The binder covers a surface of the rRNA maturation RNase YbeY from Candidatus Roizmanbacteria where largely hydrophobic strands lie between a helix and exposed loops. All structures and binding effects described here are computed, and none is measured. The binder is an antibody Fv, numbered sequentially along each chain.

Target: MINIISPSRYKVNRKQIRSFVTDILDLNKIILQEPLNIVFIGRTKMRSITAQYKNEKVALPILSFKYNDPIHPLFGELIICYPQVILLAAERNKTVYQTLKQLLDHGIKNLINN

Starting design: VH: QVQLQESGPGLVKPSETLSLTCTVSGFSMKGNYFHWVRQAPGKGLEWLGVINSKGETAYNTPFTSRLTISVDTSKNQFSLKLSSVTAADTAVYYCARLSDPDENHWGQGTLVTVSS VL: EIVLTQSPDFQSVTPKEKVTITCRASQSVLFHLHWYQQKPDQSPKLLIKHADILESGIPSRFSGSGSGTDFTLTINSLEAEDAATYYCQQSKTSPSTFGQGTKLEIK

Predicted starting complex, target first:
């Protein structure tokens, strides 16, 4: 199961994102035993998380967290800073969705390899 | 209607085993996570452990040698056994369904007194 | 283990005033921080889930904020019925842990 959590101010296409994540999981032959969270946040929240986790003061576009405890209700979380995705897409001259697909692919591969 | 209810003896002698059962109704235990939490008189909440419907468990570190949580899905029950109790184990014991993100249900709590 | 430290331990408050309670986690809990209200001889009652989502049936004077390690519960206009003990809880990592509690009394 894929949970998509986003504030209403971010105009994310939930159906498309679910399709991207499902396709990436299928290509990597991953069957989720517990839900995967895809969480969209702003720069302020991402900086707070990055400073605590990565000892950096910048808003990264994505972080991945795999839950390896035997009894955790989540498989993992991909935390995406939506404003940084927009910025990265503009910098790379790509659409937001192309950029998001690449970030999701990278994030899911990080979850699998942890 | 979702309900959790604790049952068991209210008085336990020192060095004996505290045993409680939580009966669950109004939903399936499958895919759910069931917790025991206790509260000593005048003190805060202390998480003891969690069990899923497959019987997998995690315990709070101070209790790993004394605590056993088990589940019987055919009876809609999960249980707690705490061995070698002392007066410090006197508390109200709550069973709870504290699933992320949508499930938060608590039993009424049952006082267990450890006394000679 | 992730330690949750609440501040203050105790506060005596005049009705209609704004109350702020903080919870600091020893490690990031992302958004997996929840706030409970407990009145004497009652089970804990969920107020706020995932840092800032108000539970159904809870008055809108309650709100939450924060992420990572620093979280705040706010009561924007205290009512007499809000006299209780308040706990934060993290669910990111086993063991799930609670803050030590904050007792609010009415002046």

The light chain initially lies across the target's strands and helix, while the heavy chain gathers around target loop residue I71. The starting design serves as the first lead.

## Mutant 1

Heavy-chain Y33→D + N52→Q changes two residues that contact target I71. Light-chain F31→P removes a CDR-L1 ring from target V39, I41, I49 and I79. Predicted binding is far weaker, and no reliable complex emerges. Losing two aromatic side chains probably strips hydrophobic contact from both chains.

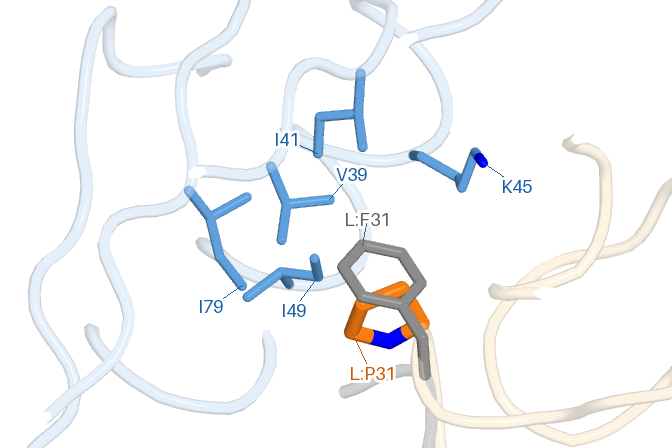
Light-chain F31→P near target V39, I41 and I49, with the old side chain gray, the new one orange and target residues blue. The close-ups each come from a single predicted structure, whose polar contacts are dashed; the text counts only contacts that most of the models share.

## Mutant 2

Heavy-chain P101→V + light-chain F31→L replaces a CDR-H3 proline with no stable contact and the same CDR-L1 ring. The mutant ranks far higher and becomes the current lead. The valine reaches target N3 and I5, the leucine rests lightly by V39, I41, K45 and I49, and light-chain H50 gains packing against target I5 and V39. Better coverage of the strands may explain the gain, though neither mutation is isolated.

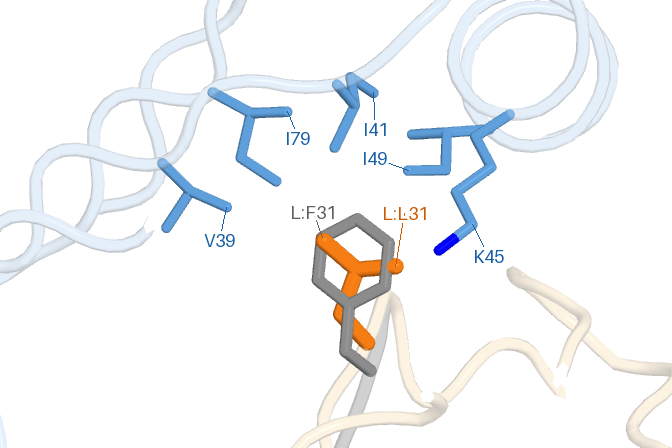
Light-chain F31→L near target V39, I41 and I49.

## Mutant 3

Heavy-chain T57→N + light-chain L31→Q alters residues that graze target I71 and the V39/I41 patch, respectively. Predicted affinity falls sharply, leaving the binder's placement uncertain. A polar amide probably suits that hydrophobic patch poorly.

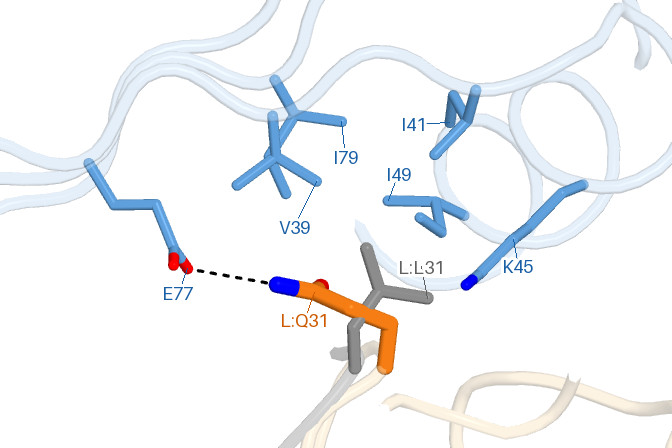
Light-chain L31→Q near target V39, I41 and I49.

## Mutant 4

Heavy-chain K54→S, at the edge of target Q33, accompanies light-chain L31→D + K92→Y. The leucine borders the hydrophobic patch, and the backbone of light-chain K92 hydrogen-bonds to target H72. This mutant ranks far lower and has no dependable bound model. Burying an aspartate among nonpolar residues is one plausible cost.

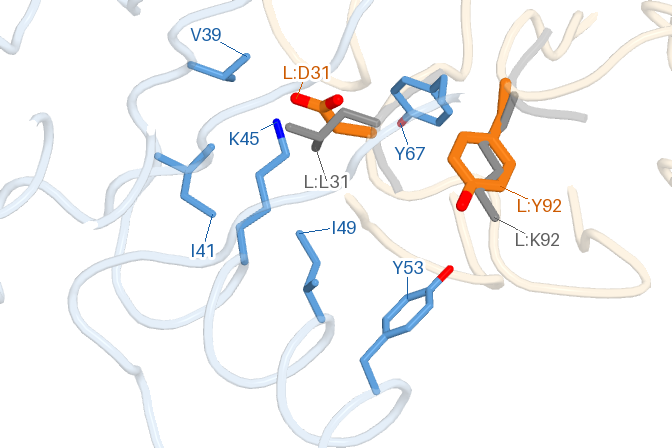
Light-chain K92→Y + L31→D near target V39, I41, Y53 and Y67.

## Mutant 5

Heavy-chain V50→N + light-chain L30→F replaces a valine brushing target I71 and a leucine against target Y53 and F65. Predicted binding is much weaker. The asparagine bonds to the target I71 backbone and the phenylalanine meets target F65 and Y67, but the binder shifts, and heavy-chain Y33 and N52 lose their packing on target I71. The new contacts seem to displace more useful ones.

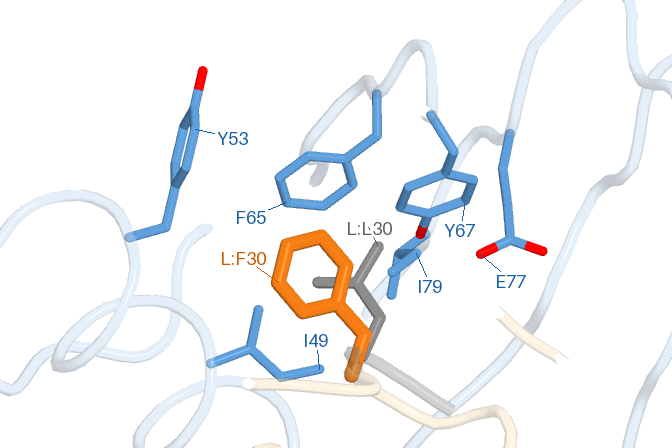
Light-chain L30→F near target Y53, F65 and Y67.

## Mutant 6

Light-chain L30→P + L31→M changes both leucines facing the surface from target Y53 and F65 to V39 and I41. The pair ranks far below the current lead, with no well-defined complex. Proline may distort CDR-L1, although methionine could also contribute.

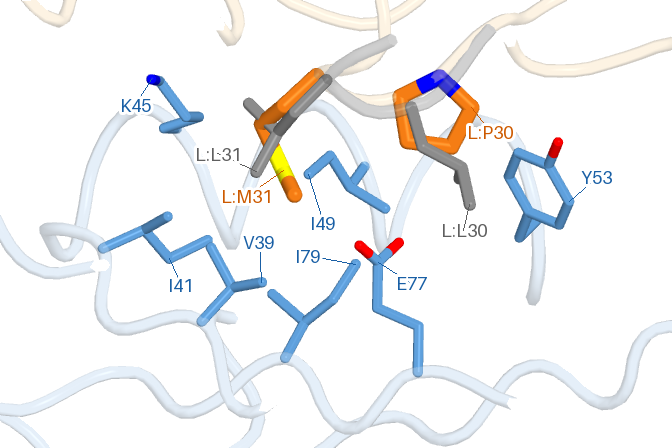
Light-chain L30→P + L31→M near target V39, I49 and Y53.

## Mutant 7

Heavy-chain Y33→H + I51→V accompanies light-chain H50→F. On the target, the tyrosine bonds to E34 and covers I71 through P73, the isoleucine grazes I71, and the outgoing histidine contacts I5 and V39 and bonds to E77. Predicted affinity is higher, making this the current lead. Heavy-chain H33 bonds to the target I71 backbone, while light-chain F50 keeps the strand packing. The new bond may anchor the loop, but its share of the gain is unknown.

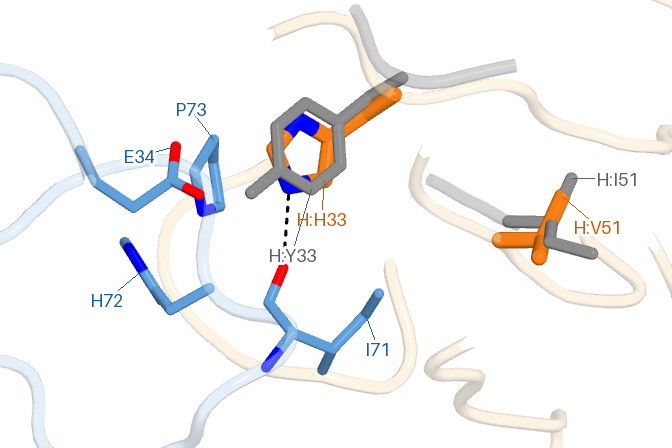
Heavy-chain Y33→H + I51→V near target E34, I71 and P73.

## Mutant 8

Heavy-chain H33→L + N52→D changes two partners of target I71, and light-chain S28→N changes one of target Q52. The mutant ranks much lower. The new asparagine bonds to target Q52, but leucine cannot make the histidine's hydrogen bond and aspartate finds no lasting contact. A looser hold on the loop probably outweighs the added helix contact.

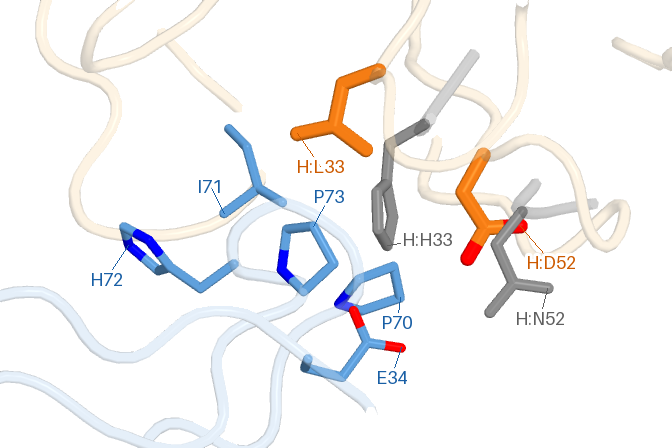
Heavy-chain H33→L + N52→D near target P70, I71 and P73.

## Mutant 9

Heavy-chain N52→Y + T57→Y enlarges two neighbors of target I71, while light-chain L31→Q changes the leucine beside target V39 and I41. Predicted binding weakens greatly, and no trustworthy arrangement is found. Crowding at the loop may compound the polar mismatch suspected in mutant 3.

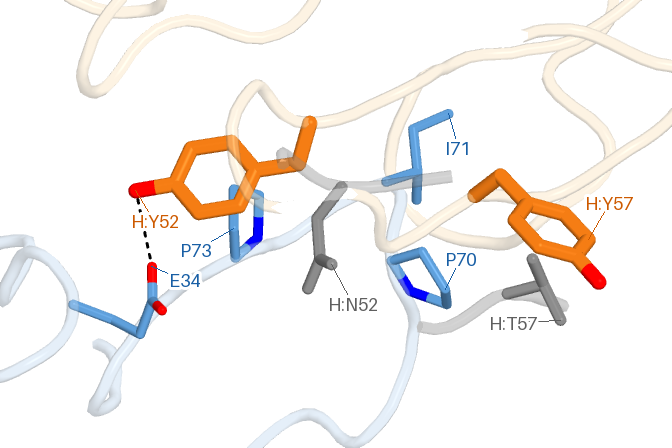
Heavy-chain N52→Y + T57→Y near target P70, I71 and P73.

## Mutant 10

Heavy-chain H33→Y + E56→K replaces the histidine bonded to target I71 and a glutamate skimming target P70 and I71. Predicted affinity is lower. Tyrosine bonds to target E34 instead, and lysine stays peripheral. Either the exchanged bond or the charge reversal could be responsible.

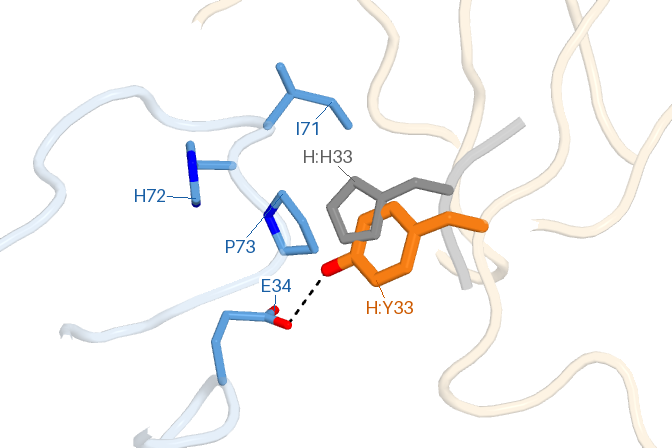
Heavy-chain H33→Y near target E34, I71 and P73.

## Mutant 11

Heavy-chain A58→L + D100→S alters residues against target I71 and near L74, and light-chain L31→Y replaces a slight contact with the hydrophobic patch. The combination ranks far lower. Tyrosine packs against target V39 and I79 and bonds to E77, but heavy-chain V101 loses target I5 and light-chain F50 loses target V39. The large ring may push neighboring loops off the strands.

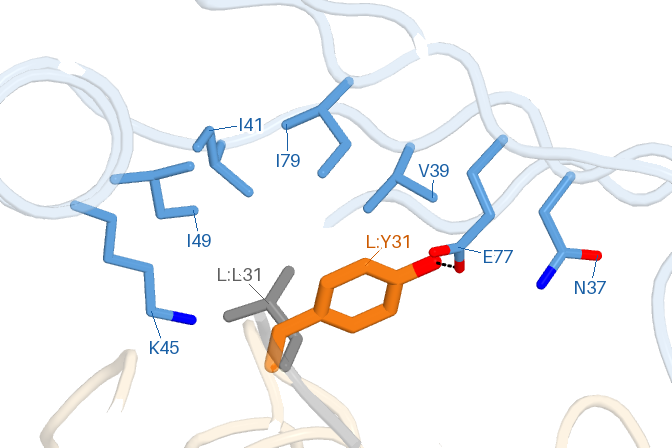
Light-chain L31→Y near target V39, E77 and I79.

## Mutant 12

Light-chain D52→R + I53→M + K92→R changes, respectively, a salt bridge to target K45, a faint contact with target I5, and contacts with target Y67 and H72. Predicted binding is far weaker, without a reliable complex. Arginine in place of aspartate probably repels target K45.

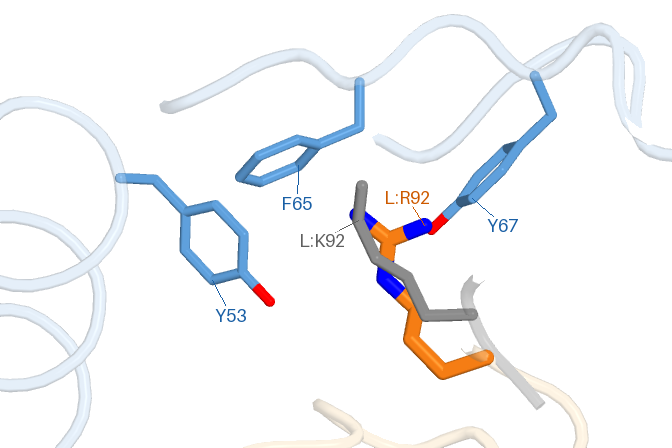
Light-chain K92→R near target Y53, F65 and Y67.

## Mutant 13

Heavy-chain V51→I + V101→I accompanies light-chain F50→H. On the target, the first valine brushes I71, the second meets N3 and I5, and the phenylalanine covers I5 and V39. The mutant ranks higher and is carried forward as the current lead. All three positions keep their partners, so the contacts do not explain the gain. Since two mutations restore starting residues, fuller packing by heavy-chain I101 is a plausible but unproven cause.

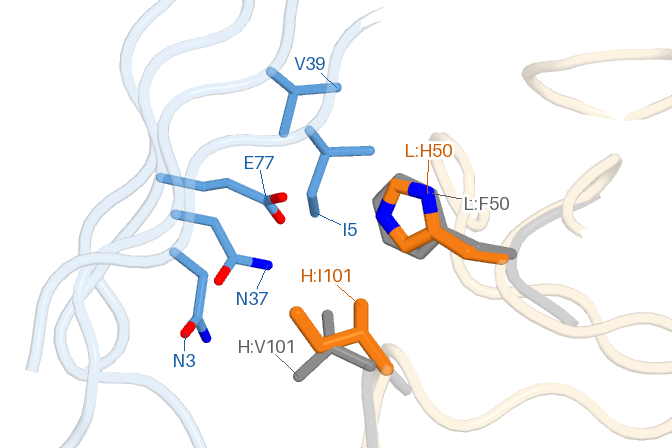
Light-chain F50→H + heavy-chain V101→I near target N3, I5 and V39.

## Mutant 14

Heavy-chain I51→F + light-chain D52→E enlarges a marginal neighbor of target I71 and the acid paired with target K45. Predicted affinity is much lower. The salt bridge survives, but heavy-chain H33 and N52 lose their contacts with target I71. Phenylalanine may reshape CDR-H2, or the longer acid may move the binder.

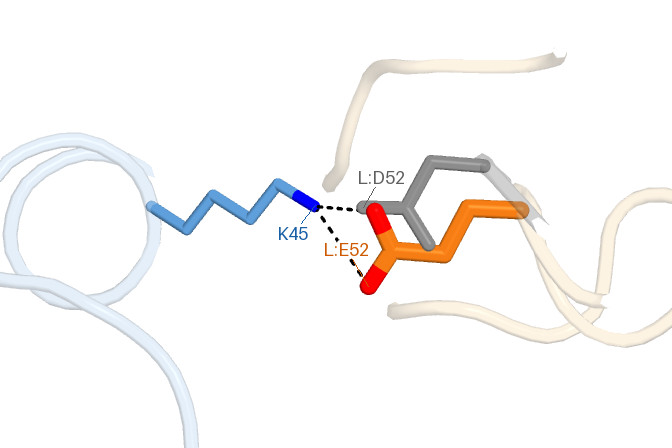
Light-chain D52→E near target K45.

## Mutant 15

Heavy-chain A58→S accompanies light-chain L30→I + S91→Y. On the target, the alanine grazes I71, the leucine sits against Y53, F65 and I79, and the outgoing serine skims H72. This mutant ranks lower. The new serine and tyrosine add loop contacts, while isoleucine keeps target F65 but trades Y53 and I79 for I49. Leucine's shape may fit this site better.

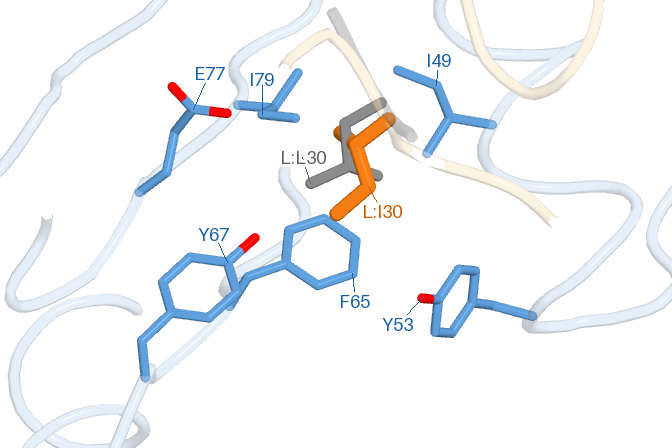
Light-chain L30→I near target I49, Y53, F65 and I79.

## Mutant 16

Heavy-chain H33→Y + light-chain P95→R replaces the histidine bonded to target I71 and a proline with no stable contact. Predicted binding is essentially unchanged, and the current lead stays. Tyrosine bonds to target E34 and preserves packing on I71 and P73, while arginine finds no partner. Both rings therefore seem workable, which suggests that the charge reversal contributes to the drop in mutant 10, although the backgrounds differ.

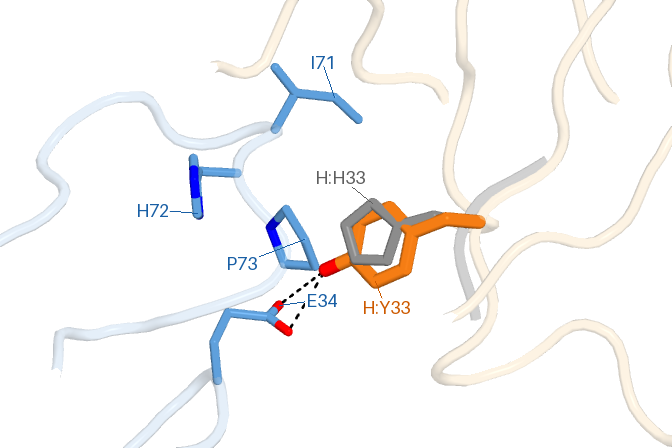
Heavy-chain H33→Y near target E34, I71 and P73.

## Final design and target preferences

Mutant 13 is the best overall and ranks far higher than the start. It differs from the start by heavy-chain Y33→H + P101→I and light-chain F31→L.

Final design: VH: QVQLQESGPGLVKPSETLSLTCTVSGFSMKGNHFHWVRQAPGKGLEWLGVINSKGETAYNTPFTSRLTISVDTSKNQFSLKLSSVTAADTAVYYCARLSDIDENHWGQGTLVTVSS VL: EIVLTQSPDFQSVTPKEKVTITCRASQSVLLHLHWYQQKPDQSPKLLIKHADILESGIPSRFSGSGSGTDFTLTINSLEAEDAATYYCQQSKTSPSTFGQGTKLEIK

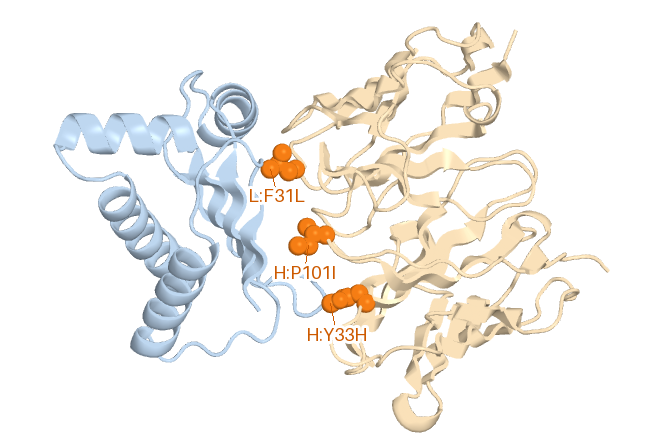
The final complex, with the target pale blue, the binder pale orange and side chains that differ from the start as orange spheres.

The predictions favor medium-sized aliphatic side chains over the target's strands: light-chain L30 against target Y53, F65 and I79, light-chain L31 beside target V39 and I41, and heavy-chain I101 on target N3 and I5. Light-chain H50 adds a ring over target I5 and V39. Around target I71, they favor a hydrogen-bonding ring, histidine or tyrosine, at heavy-chain position 33, supported by heavy-chain V50 and N52.

Polar contacts complete the modelled interface. Light-chain D52 supplies an acid for target K45, light-chain H32 bonds to target E77, light-chain K92 to target Y53 and H72, and heavy-chain D100 to target N37.

Because every mutant combines mutations, preferences at single positions remain inferences. The predictions disfavor proline or large rings at light-chain positions 30 and 31, polar or charged residues at light-chain position 31, a positive charge facing target K45, and added contacts that loosen the hold on target I71.